# A minibinder against a Streptomyces CAP domain

The surface covered by this binder combined a short helix, an exposed strand edge and nearby loops, one of them bearing neighbouring histidines. It belonged to a CAP domain-containing protein from Streptomyces, and the sequence used may represent just one domain of that protein.

Target sequence: MVLTVAAGMYVAAPATGTPAAAAPREAAAPGRAATGQAARFVRDVVSLVNAEREKAGCGPLHSEGHLRSAAQGHADDMAARDYYEHHSPEGRDAGDRMSGAGYEWSAWAENIHRGPKTPGRAMEDWMDSPGHRANILNCSFKDIGVGVSLAANGPWWVQDFGARR

Starting binder sequence: MYEIIDFKNEEQREEILEELLKEYKSEKSKEAVKNFVKEAKEKGLVLSVEEVFMKLSEFMVENYGFVEV

Backbone model:
């Protein structure tokens, strides 16, 4: 009965031989085309969420800038540090990230996913998972922020849901 | 797993509780799950599995202010 979302396959790149001075991490930085695609994917996820909410009789979620920043920050952090959890290695949860971005919440939820290459597939997987589906269809939330990282070890998808005080 | 959960039925209640505790992994989420199941038993709820997840999400928002899956 419990739906399990399979983690996407990750292909490791070969190491290169020439060290550069003082660089502490090999983070994959997105190119300009990948940044534009990630932004389009963010908008597509919001649209798909609101299509599902309309079917269920909930009001649409409003794209909210602080939640957008929190969600994108988490997607980027998971990609950069290669972890797949709601909590950062430091123990910070989505509520902490939303507060840190300036969102005064009375309630929040977070869905994450790693691996789908399109918004449609990411949404399909969340809607097939009863717990993730319940977050999307919870009419108590009013605001959404979505983050997408197209790094080579992903893609990484984050939905942050909120209700204000 | 049963398709409809009668929370007055001990076997069905224990089965859905075990499944929810596998899904909701943080200690604070597990506390919320246990309290939801206790309240559902007291109220004698009869819910489909989908309704269990929807009601749990509402319960977590109302009583804890968060939902992590």
């Amino acid at each position: 009965m419990v739906l399990t979302v399979a983690a996407g396959m990750y292909v490791a790149a070969p190491a290169t031989g020439t060290p550069a001075a003082a660089a502490p991490r090999e983070a994959a930085a997105p190119g300009r085309a990948a940044t534009g695609q990630a932004a389009r994917f963010v908008r597509d996820v919001v649209s798909l969420v609101n299509a599902e909410r309309e079917k269920a009789g909930c009001g649409p979620l409003h794209s909210e800038g602080h939640l957008r920043s929190a969600a994108q920050g988490h997607a980027d952090d998971m990609a950069a540090r290669d972890y797949y959890e709601h909590h950062s290695p430091e123990g910070r949860d989505a509520g902490d990230r939303m507060s840190g971005a300036g969102y005064e919440w009375s309630a929040w939820a977070e869905n994450i996913h790693r691996g789908p290459k399109t918004p449609g597939r990411a949404m399909e997987d969340w809607m097939d998972s009863p717990g993730h589906r319940a977050n999307i269809l919870n009419c108590s939330f009013k605001d959404i922020g979505v983050g997408v990282s197209l790094a080579a070890n992903g893609p990484w998808w984050v939905q942050d849901f909120g209700a204000r005080r | 797993m049963y398709e409809i959960i009668d929370f007055k039925n001990e076997e069905q209640r224990e089965e859905i509780l075990e499944e929810l505790l596998k899904e909701y992994k943080s200690e604070k989420s597990k506390e919320a799950v246990k309290n939801f199941v206790k309240e559902a038993k007291e109220k004698g709820l009869v819910l489909s599995v989908e309704e269990v997840f929807m009601k749990l999400s509402e319960f977590m928002v109302e009583n804890y202010g968060f939902v992590e899956v």

The 69-residue binder laid its third helix against the target helix running from Pro130 to Leu137. Its C-terminal tail followed the target strand around Trp108 and ended near the target's His86.

No experiments were involved: every structure was a prediction, and each effect on binding was inferred from the computed quality of the interface. Each step made one swap in the parent, meaning the best design up to that point, and was compared with it.

## The target helix and its surroundings

The first step put glutamine in place of Phe53, a residue of the binder's third helix that rested on the target's Pro130 and Gly131. The modelled interaction became much weaker. Glutamine reached Pro130 but not Gly131, the binder shifted, and its Ser57 came away from the target's Ala134. Proline and glycine offer a shallow surface, which a flat ring probably covered better than a flexible polar chain.

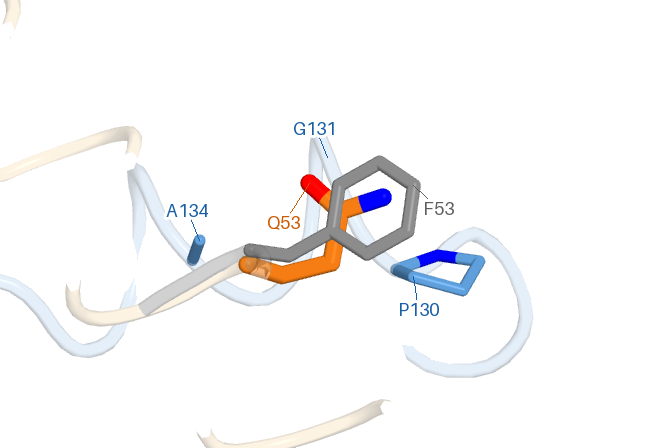
Glutamine (orange) in place of the binder's Phe53 (gray), with target residues Pro130, Gly131 and Ala134 in blue. The close-ups each come from a single predicted structure, whose polar contacts are dashed; a bond that most other predictions lack is treated as absent in the text.

Isoleucine in place of Phe53 exchanged the same ring over Pro130 and Gly131 for a branched hydrocarbon. This was predicted to be highly damaging. Isoleucine touched the target's Pro130 and Leu3, and the binder's Glu19 and Leu20 also met Leu3. However, the Gly131 contact disappeared, as did those of binder Ser57 with target Ala134 and binder Val67 with target Ala109. Hydrophobicity alone seemed insufficient here.

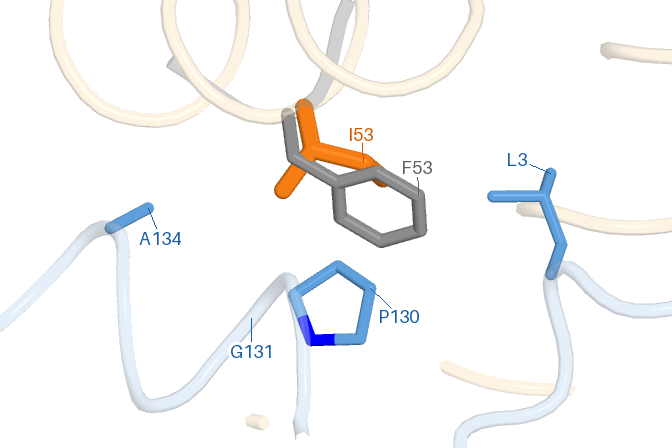
Isoleucine in place of Phe53, with the target's Leu3, Pro130, Gly131 and Ala134.

In the binder's first helix, lysine went in place of Glu23, which had no consistent contact with the target in this parent. By the model, binding was about as likely as before. Lysine found no steady partner either, which may explain why reversing the charge mattered little. A salt bridge between binder Lys28 and target Asp93 was lost without evident cost, and the swap was not kept.

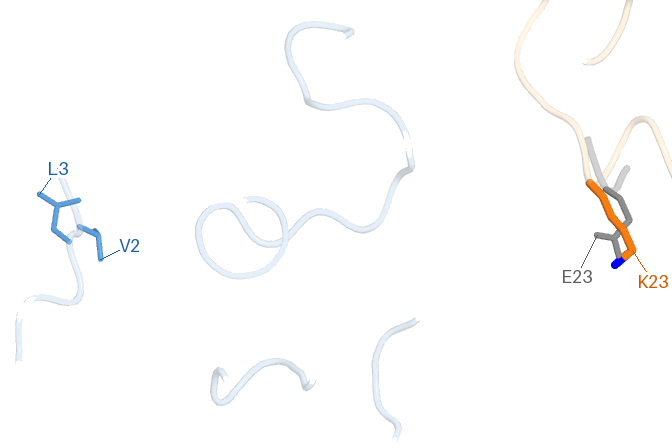
Lysine in place of Glu23, with the target's Val2 and Leu3.

Leucine in place of Phe53 brought a different aliphatic shape to the position covering the target's Pro130 and Gly131. The model made this design far less likely to bind. It could not place the binder with confidence, so no new contacts could be read. Together with glutamine and isoleucine, the result suggested a need for the breadth of the aromatic ring.

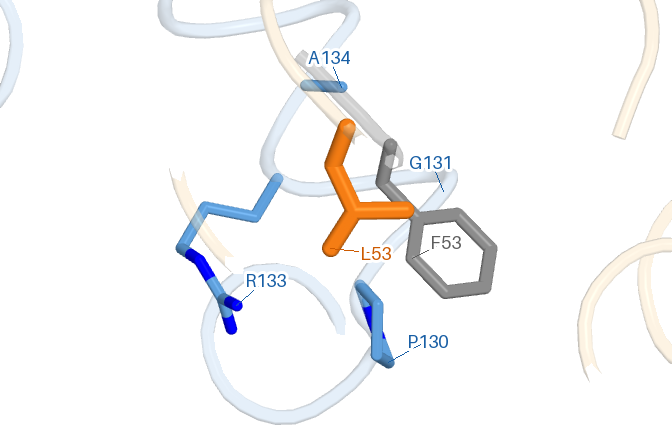
Leucine in place of Phe53, with the target's Pro130, Gly131, Arg133 and Ala134.

The binder's Glu50, about a helical turn from Phe53, formed a salt bridge with the target's Arg133. Glutamine in place of Glu50 was predicted to be tolerated, without any gain, and the parent stayed as it was. The neutral amide only grazed Arg133. The ion pair had apparently contributed little, as is common where water competes for charged groups.

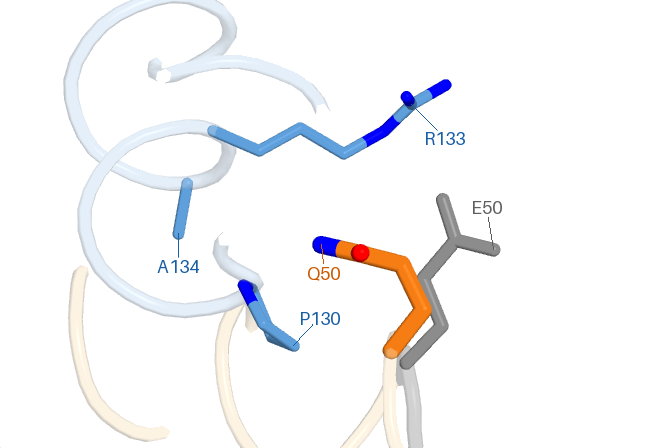
Glutamine in place of Glu50, with the target's Pro130, Arg133 and Ala134.

Arginine in place of Glu50 then reversed the charge on the binder's side of that salt bridge. The modelled interaction was essentially unchanged, and glutamate was retained. The new arginine lay against the target's Arg133 despite their shared positive charge. Since acidic, neutral and basic residues fared alike, charge at this position seemed unimportant.

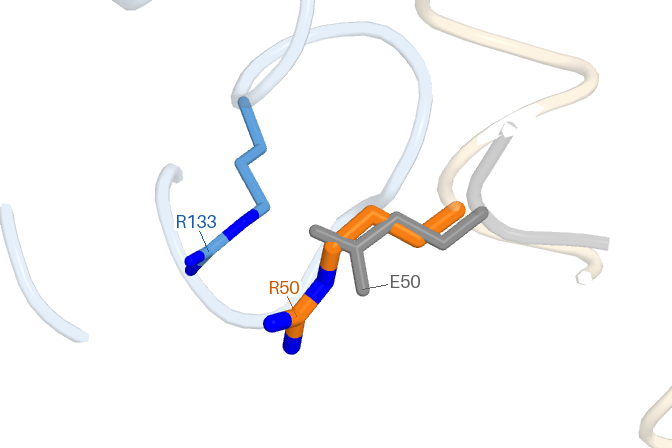
Arginine in place of Glu50, with the target's Arg133.

The next swap was tryptophan in place of Met54, whose side chain nestled against the target's Ala134 and Leu137. Predicted binding weakened sharply. Tryptophan lost Leu137 and scarcely reached Ala134, and the bridge from binder Lys28 to target Asp93 also went. The rigid indole probably could not settle into a small hydrophobic patch that flexible methionine could follow.

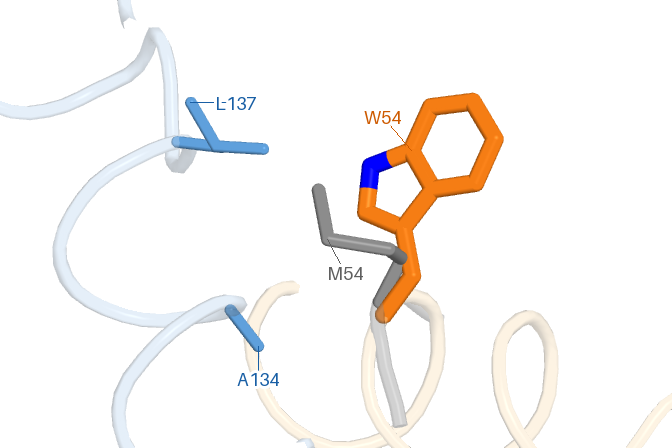
Tryptophan in place of Met54, with the target's Ala134 and Leu137.

## The binder's tail and the end of its third helix

With the starting design still the parent, phenylalanine went in place of Val69. This terminal valine touched the target's Gly131 and His132 and made a backbone hydrogen bond to its His86. The swap was predicted to be advantageous, and the Phe69 design became the parent.

The ring lay against His86, Gly131 and His132, though the hydrogen bond was gone. The binder shifted, and its Glu68 left His86 to touch and hydrogen-bond with the target's His87. Binder Lys28 lost its bridge to Asp93, and binder Val67 its backbone bond to the target's Glu110. Fuller packing near the histidines, perhaps helped by the His87 bond, apparently outweighed these losses.

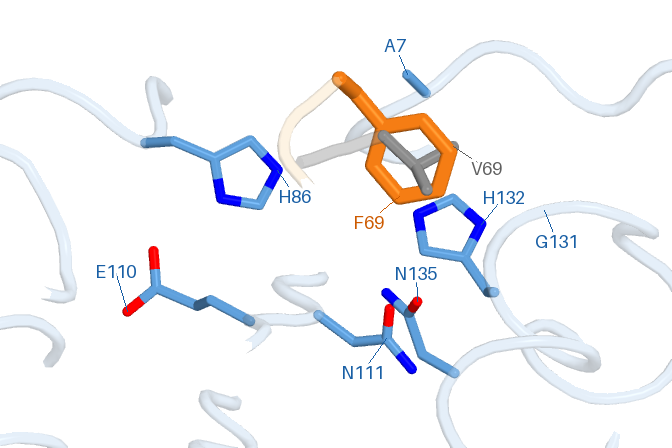
Phenylalanine in place of Val69, with target residues including His86, Gly131 and His132.

Methionine in place of Val67 altered a tail residue that paired its backbone with the target's Trp108 and set its side chain against Ala109 and Asn135. The design was much less likely to bind, by the model. The backbone bond and the Asn135 contact survived, but the Ala109 contact did not. Valine is compact and its branching favors an extended backbone, so it probably suited the strand edge better.

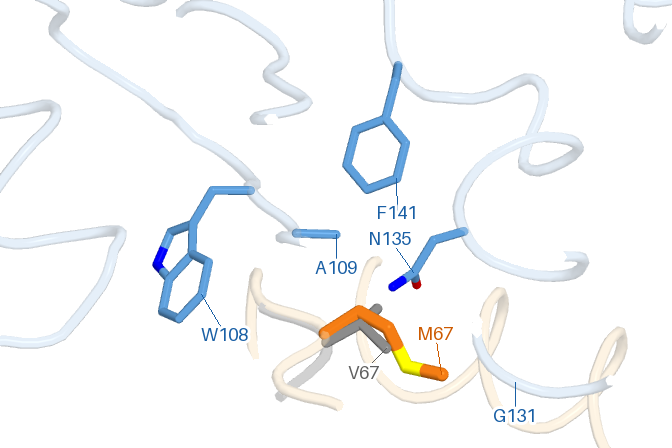
Methionine in place of Val67, with target residues including Trp108, Ala109 and Asn135.

On the binder's third helix, arginine was tried in place of Glu58, which only brushed the target's Asn138. The prediction hardly moved, and the swap was left behind. Arginine made equally little contact with Asn138, suggesting that the position lay too far out for its charge to matter.

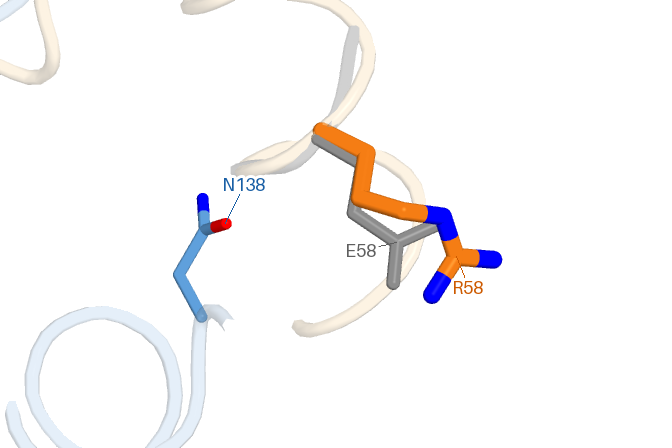
Arginine in place of Glu58, with the target's Asn138.

Lysine in place of Gly65 added a side chain where the tail's backbone hydrogen-bonded to that of the target's Trp108. The modelled interaction got weaker. That bond persisted, but the binder shifted. Its Val67 and Phe69 regained backbone bonds to the target's Glu110 and His86, respectively, while its Glu68 leaned on His86 instead of His87. These contacts did not clearly explain the decline; glycine may have allowed a bend that was less comfortable for lysine.

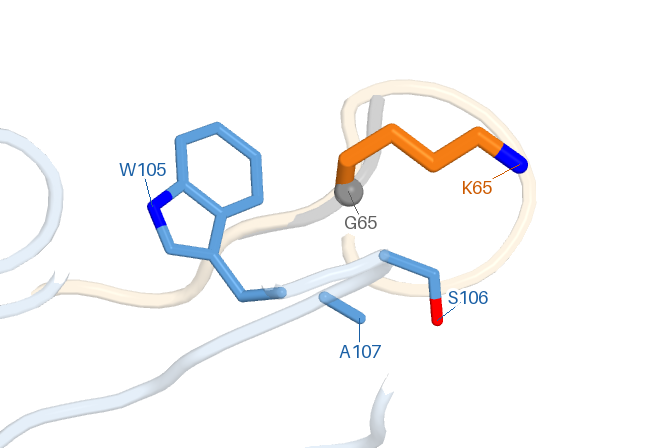
Lysine in place of Gly65, with the target's Trp105, Ser106 and Ala107.

The binder's Val61 sat against the target's Ala107 and Phe141. Glutamate in place of Val61 was predicted to be severely damaging. No reliable bound arrangement emerged, leaving the new contacts unknown. A plausible cause was the cost of stripping water from a carboxylate to press it against a nonpolar patch.

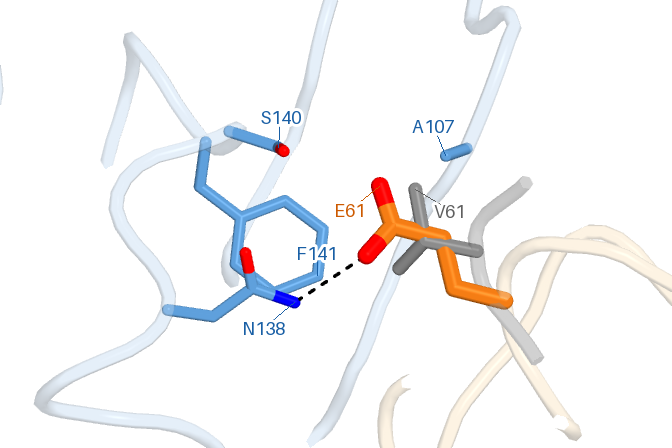
Glutamate in place of Val61, with the target's Ala107, Asn138, Ser140 and Phe141.

## The flanks of the site and the histidine loop

Lysine in place of Glu19 changed a residue of the binder's first helix that made only glancing contact with the target's Thr4. The swap was predicted to be tolerated but offered no advantage, so it was not carried forward. Lysine had no lasting contact with the target, consistent with a position outside the main interface.

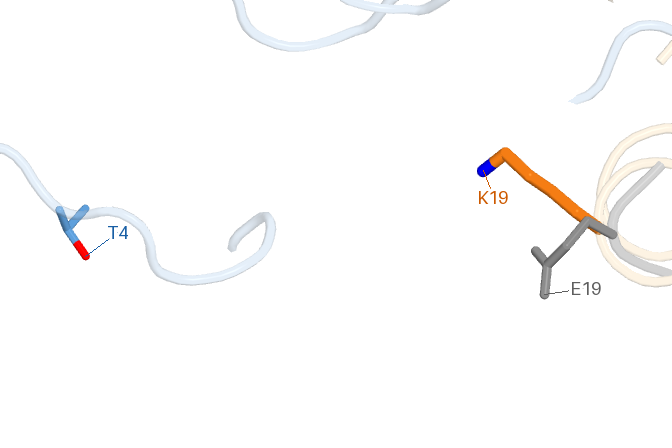
Lysine in place of Glu19, with the target's Thr4.

In the tail, asparagine went in place of Glu68. The glutamate had hydrogen-bonded to the target's His87 and lain against both His87 and Trp108, although it was close to the like-charged Asp93. By the model, binding became less likely. Asparagine kept only the Trp108 contact. Its shorter side chain probably could not reach His87, a loss that seemed to exceed any relief from charge repulsion.

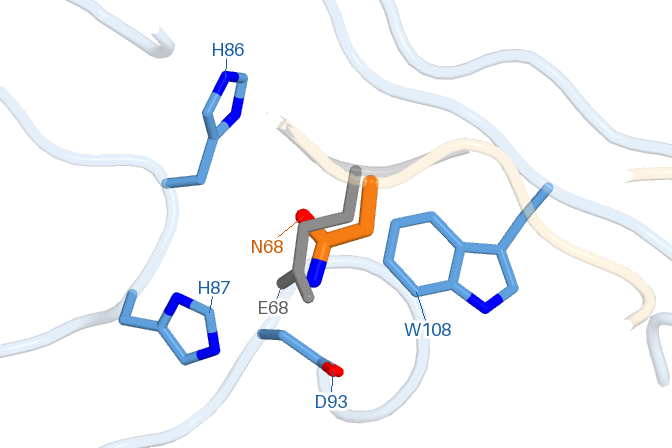
Asparagine in place of Glu68, with the target's His86, His87, Asp93 and Trp108.

Alanine in place of Val61 trimmed the side chain that met the target's Ala107 and Phe141. The modelled interaction stayed about as strong, and valine remained in the parent. Alanine still touched Phe141 but not Ala107. Elsewhere, binder Lys28 recovered its bridge to Asp93, and binder Phe69 its backbone bond to His86. Set beside the glutamate result, this suggested that nonpolar character mattered more here than valine's full bulk.

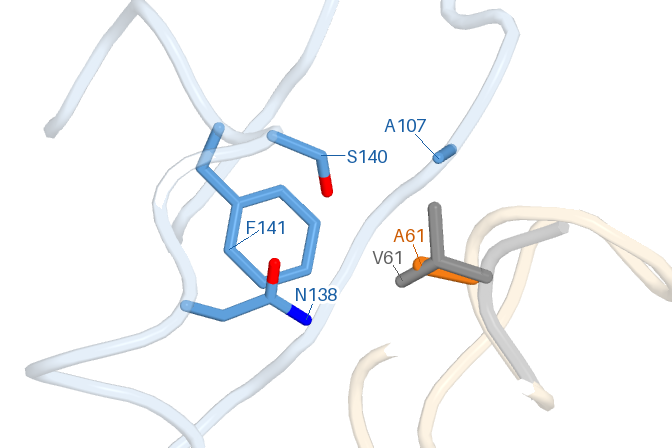
Alanine in place of Val61, with the target's Ala107, Asn138, Ser140 and Phe141.

Another step put alanine in place of Val49, a residue of the binder's third helix that just skimmed the target's Val2. This made no appreciable difference to predicted binding, and the parent was kept. Alanine had no regular target partner, while the bridge from binder Lys28 to Asp93 reappeared. The valine had probably added little to the interface.

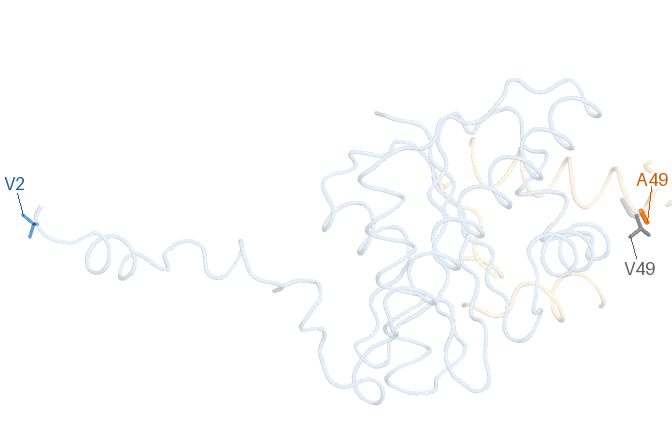
Alanine in place of Val49, with the target's Val2.

Leucine in place of Phe69 removed the terminal ring that rested on the target's His86, Gly131 and His132. The modelled interaction grew stronger, and this design became the parent. Leucine held on to Gly131 and His132 but not His86. Binder Lys28 again paired with Asp93, and binder Glu68 stopped packing against His87 while keeping its hydrogen bond there. Leucine may have offered more reach than valine and an easier fit than phenylalanine, though the contacts alone did not establish this.

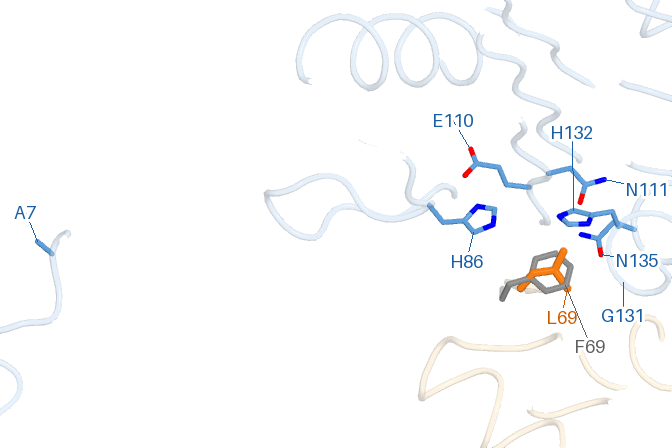
Leucine in place of Phe69, with target residues including His86, Gly131 and His132.

Glutamine was then put in place of Glu23. In this parent, the binder's glutamate hydrogen-bonded to the target's Ser129 and to the backbone of Gly131, and also rested against Gly131. The swap was predicted to be very damaging. Glutamine lost those contacts and merely brushed the target's Ala6. The binder shifted, its Val61 leaving Ala107 and its Leu69 gaining a backbone bond to His86.

A carboxylate suits the start of a helix, where backbone NH groups lack partners, so Glu23 had probably been capping the target helix. Lysine had been tolerated here in the starting design, when the position had no steady contact. The residue's importance therefore seemed to depend on how the parent sat on the target.

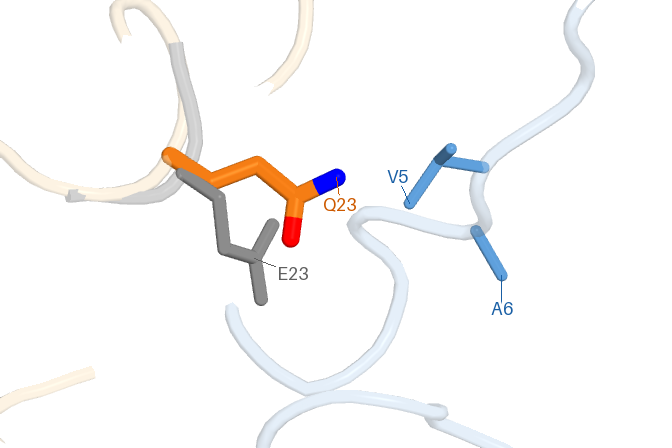
Glutamine in place of Glu23, with the parent binder laid onto the new pose and the target's Val5 and Ala6 drawn.

## The interface as a whole

The best design differed from the start only by leucine in place of Val69, reached by way of phenylalanine. By the model it was far more likely to bind than the starting design, and its interface was predicted with confidence.

Final binder sequence: MYEIIDFKNEEQREEILEELLKEYKSEKSKEAVKNFVKEAKEKGLVLSVEEVFMKLSEFMVENYGFVEL

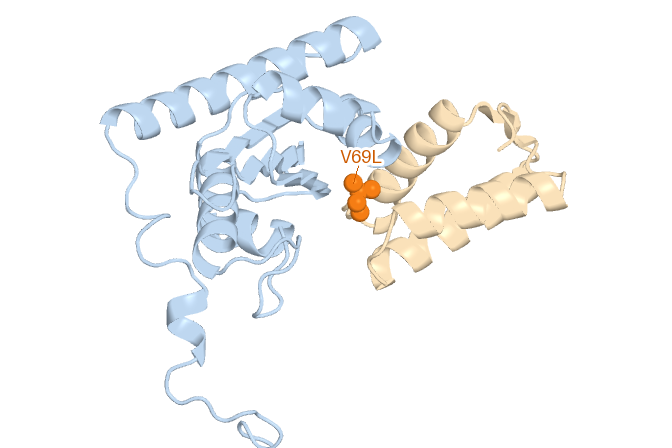
The whole final complex, with the target in pale blue, the binder in pale orange and its changed side chain, Leu69, as orange spheres.

Along the target helix, the predictions favored phenylalanine at binder position 53 over Pro130 and Gly131, and flexible methionine at 54 against Ala134 and Leu137. Once binder position 23 engaged the start of that helix, they also favored glutamate there. Binder position 61 needed a small nonpolar side chain, valine or alanine, facing the target's Phe141.

In the binder's tail, the predictions favored glycine at 65 and compact valine at 67, both pairing with the backbone of the target's Trp108. They preferred glutamate at 68, within reach of the target's His87, and leucine ahead of phenylalanine and valine at 69, against Gly131 and His132.

The swaps to avoid, by the model, were those that removed the ring at 53, added bulk at 54, 65 or 67, put an acid at 61, or replaced the engaged glutamates at 23 and 68 with amides. The changes tried at binder positions 19, 49, 50 and 58 made little difference, and the salt bridges to the target's Arg133 and Asp93 appeared dispensable. Overall, the predictions favored closely fitting side chains and well-placed hydrogen bonds over the pairing of surface charges.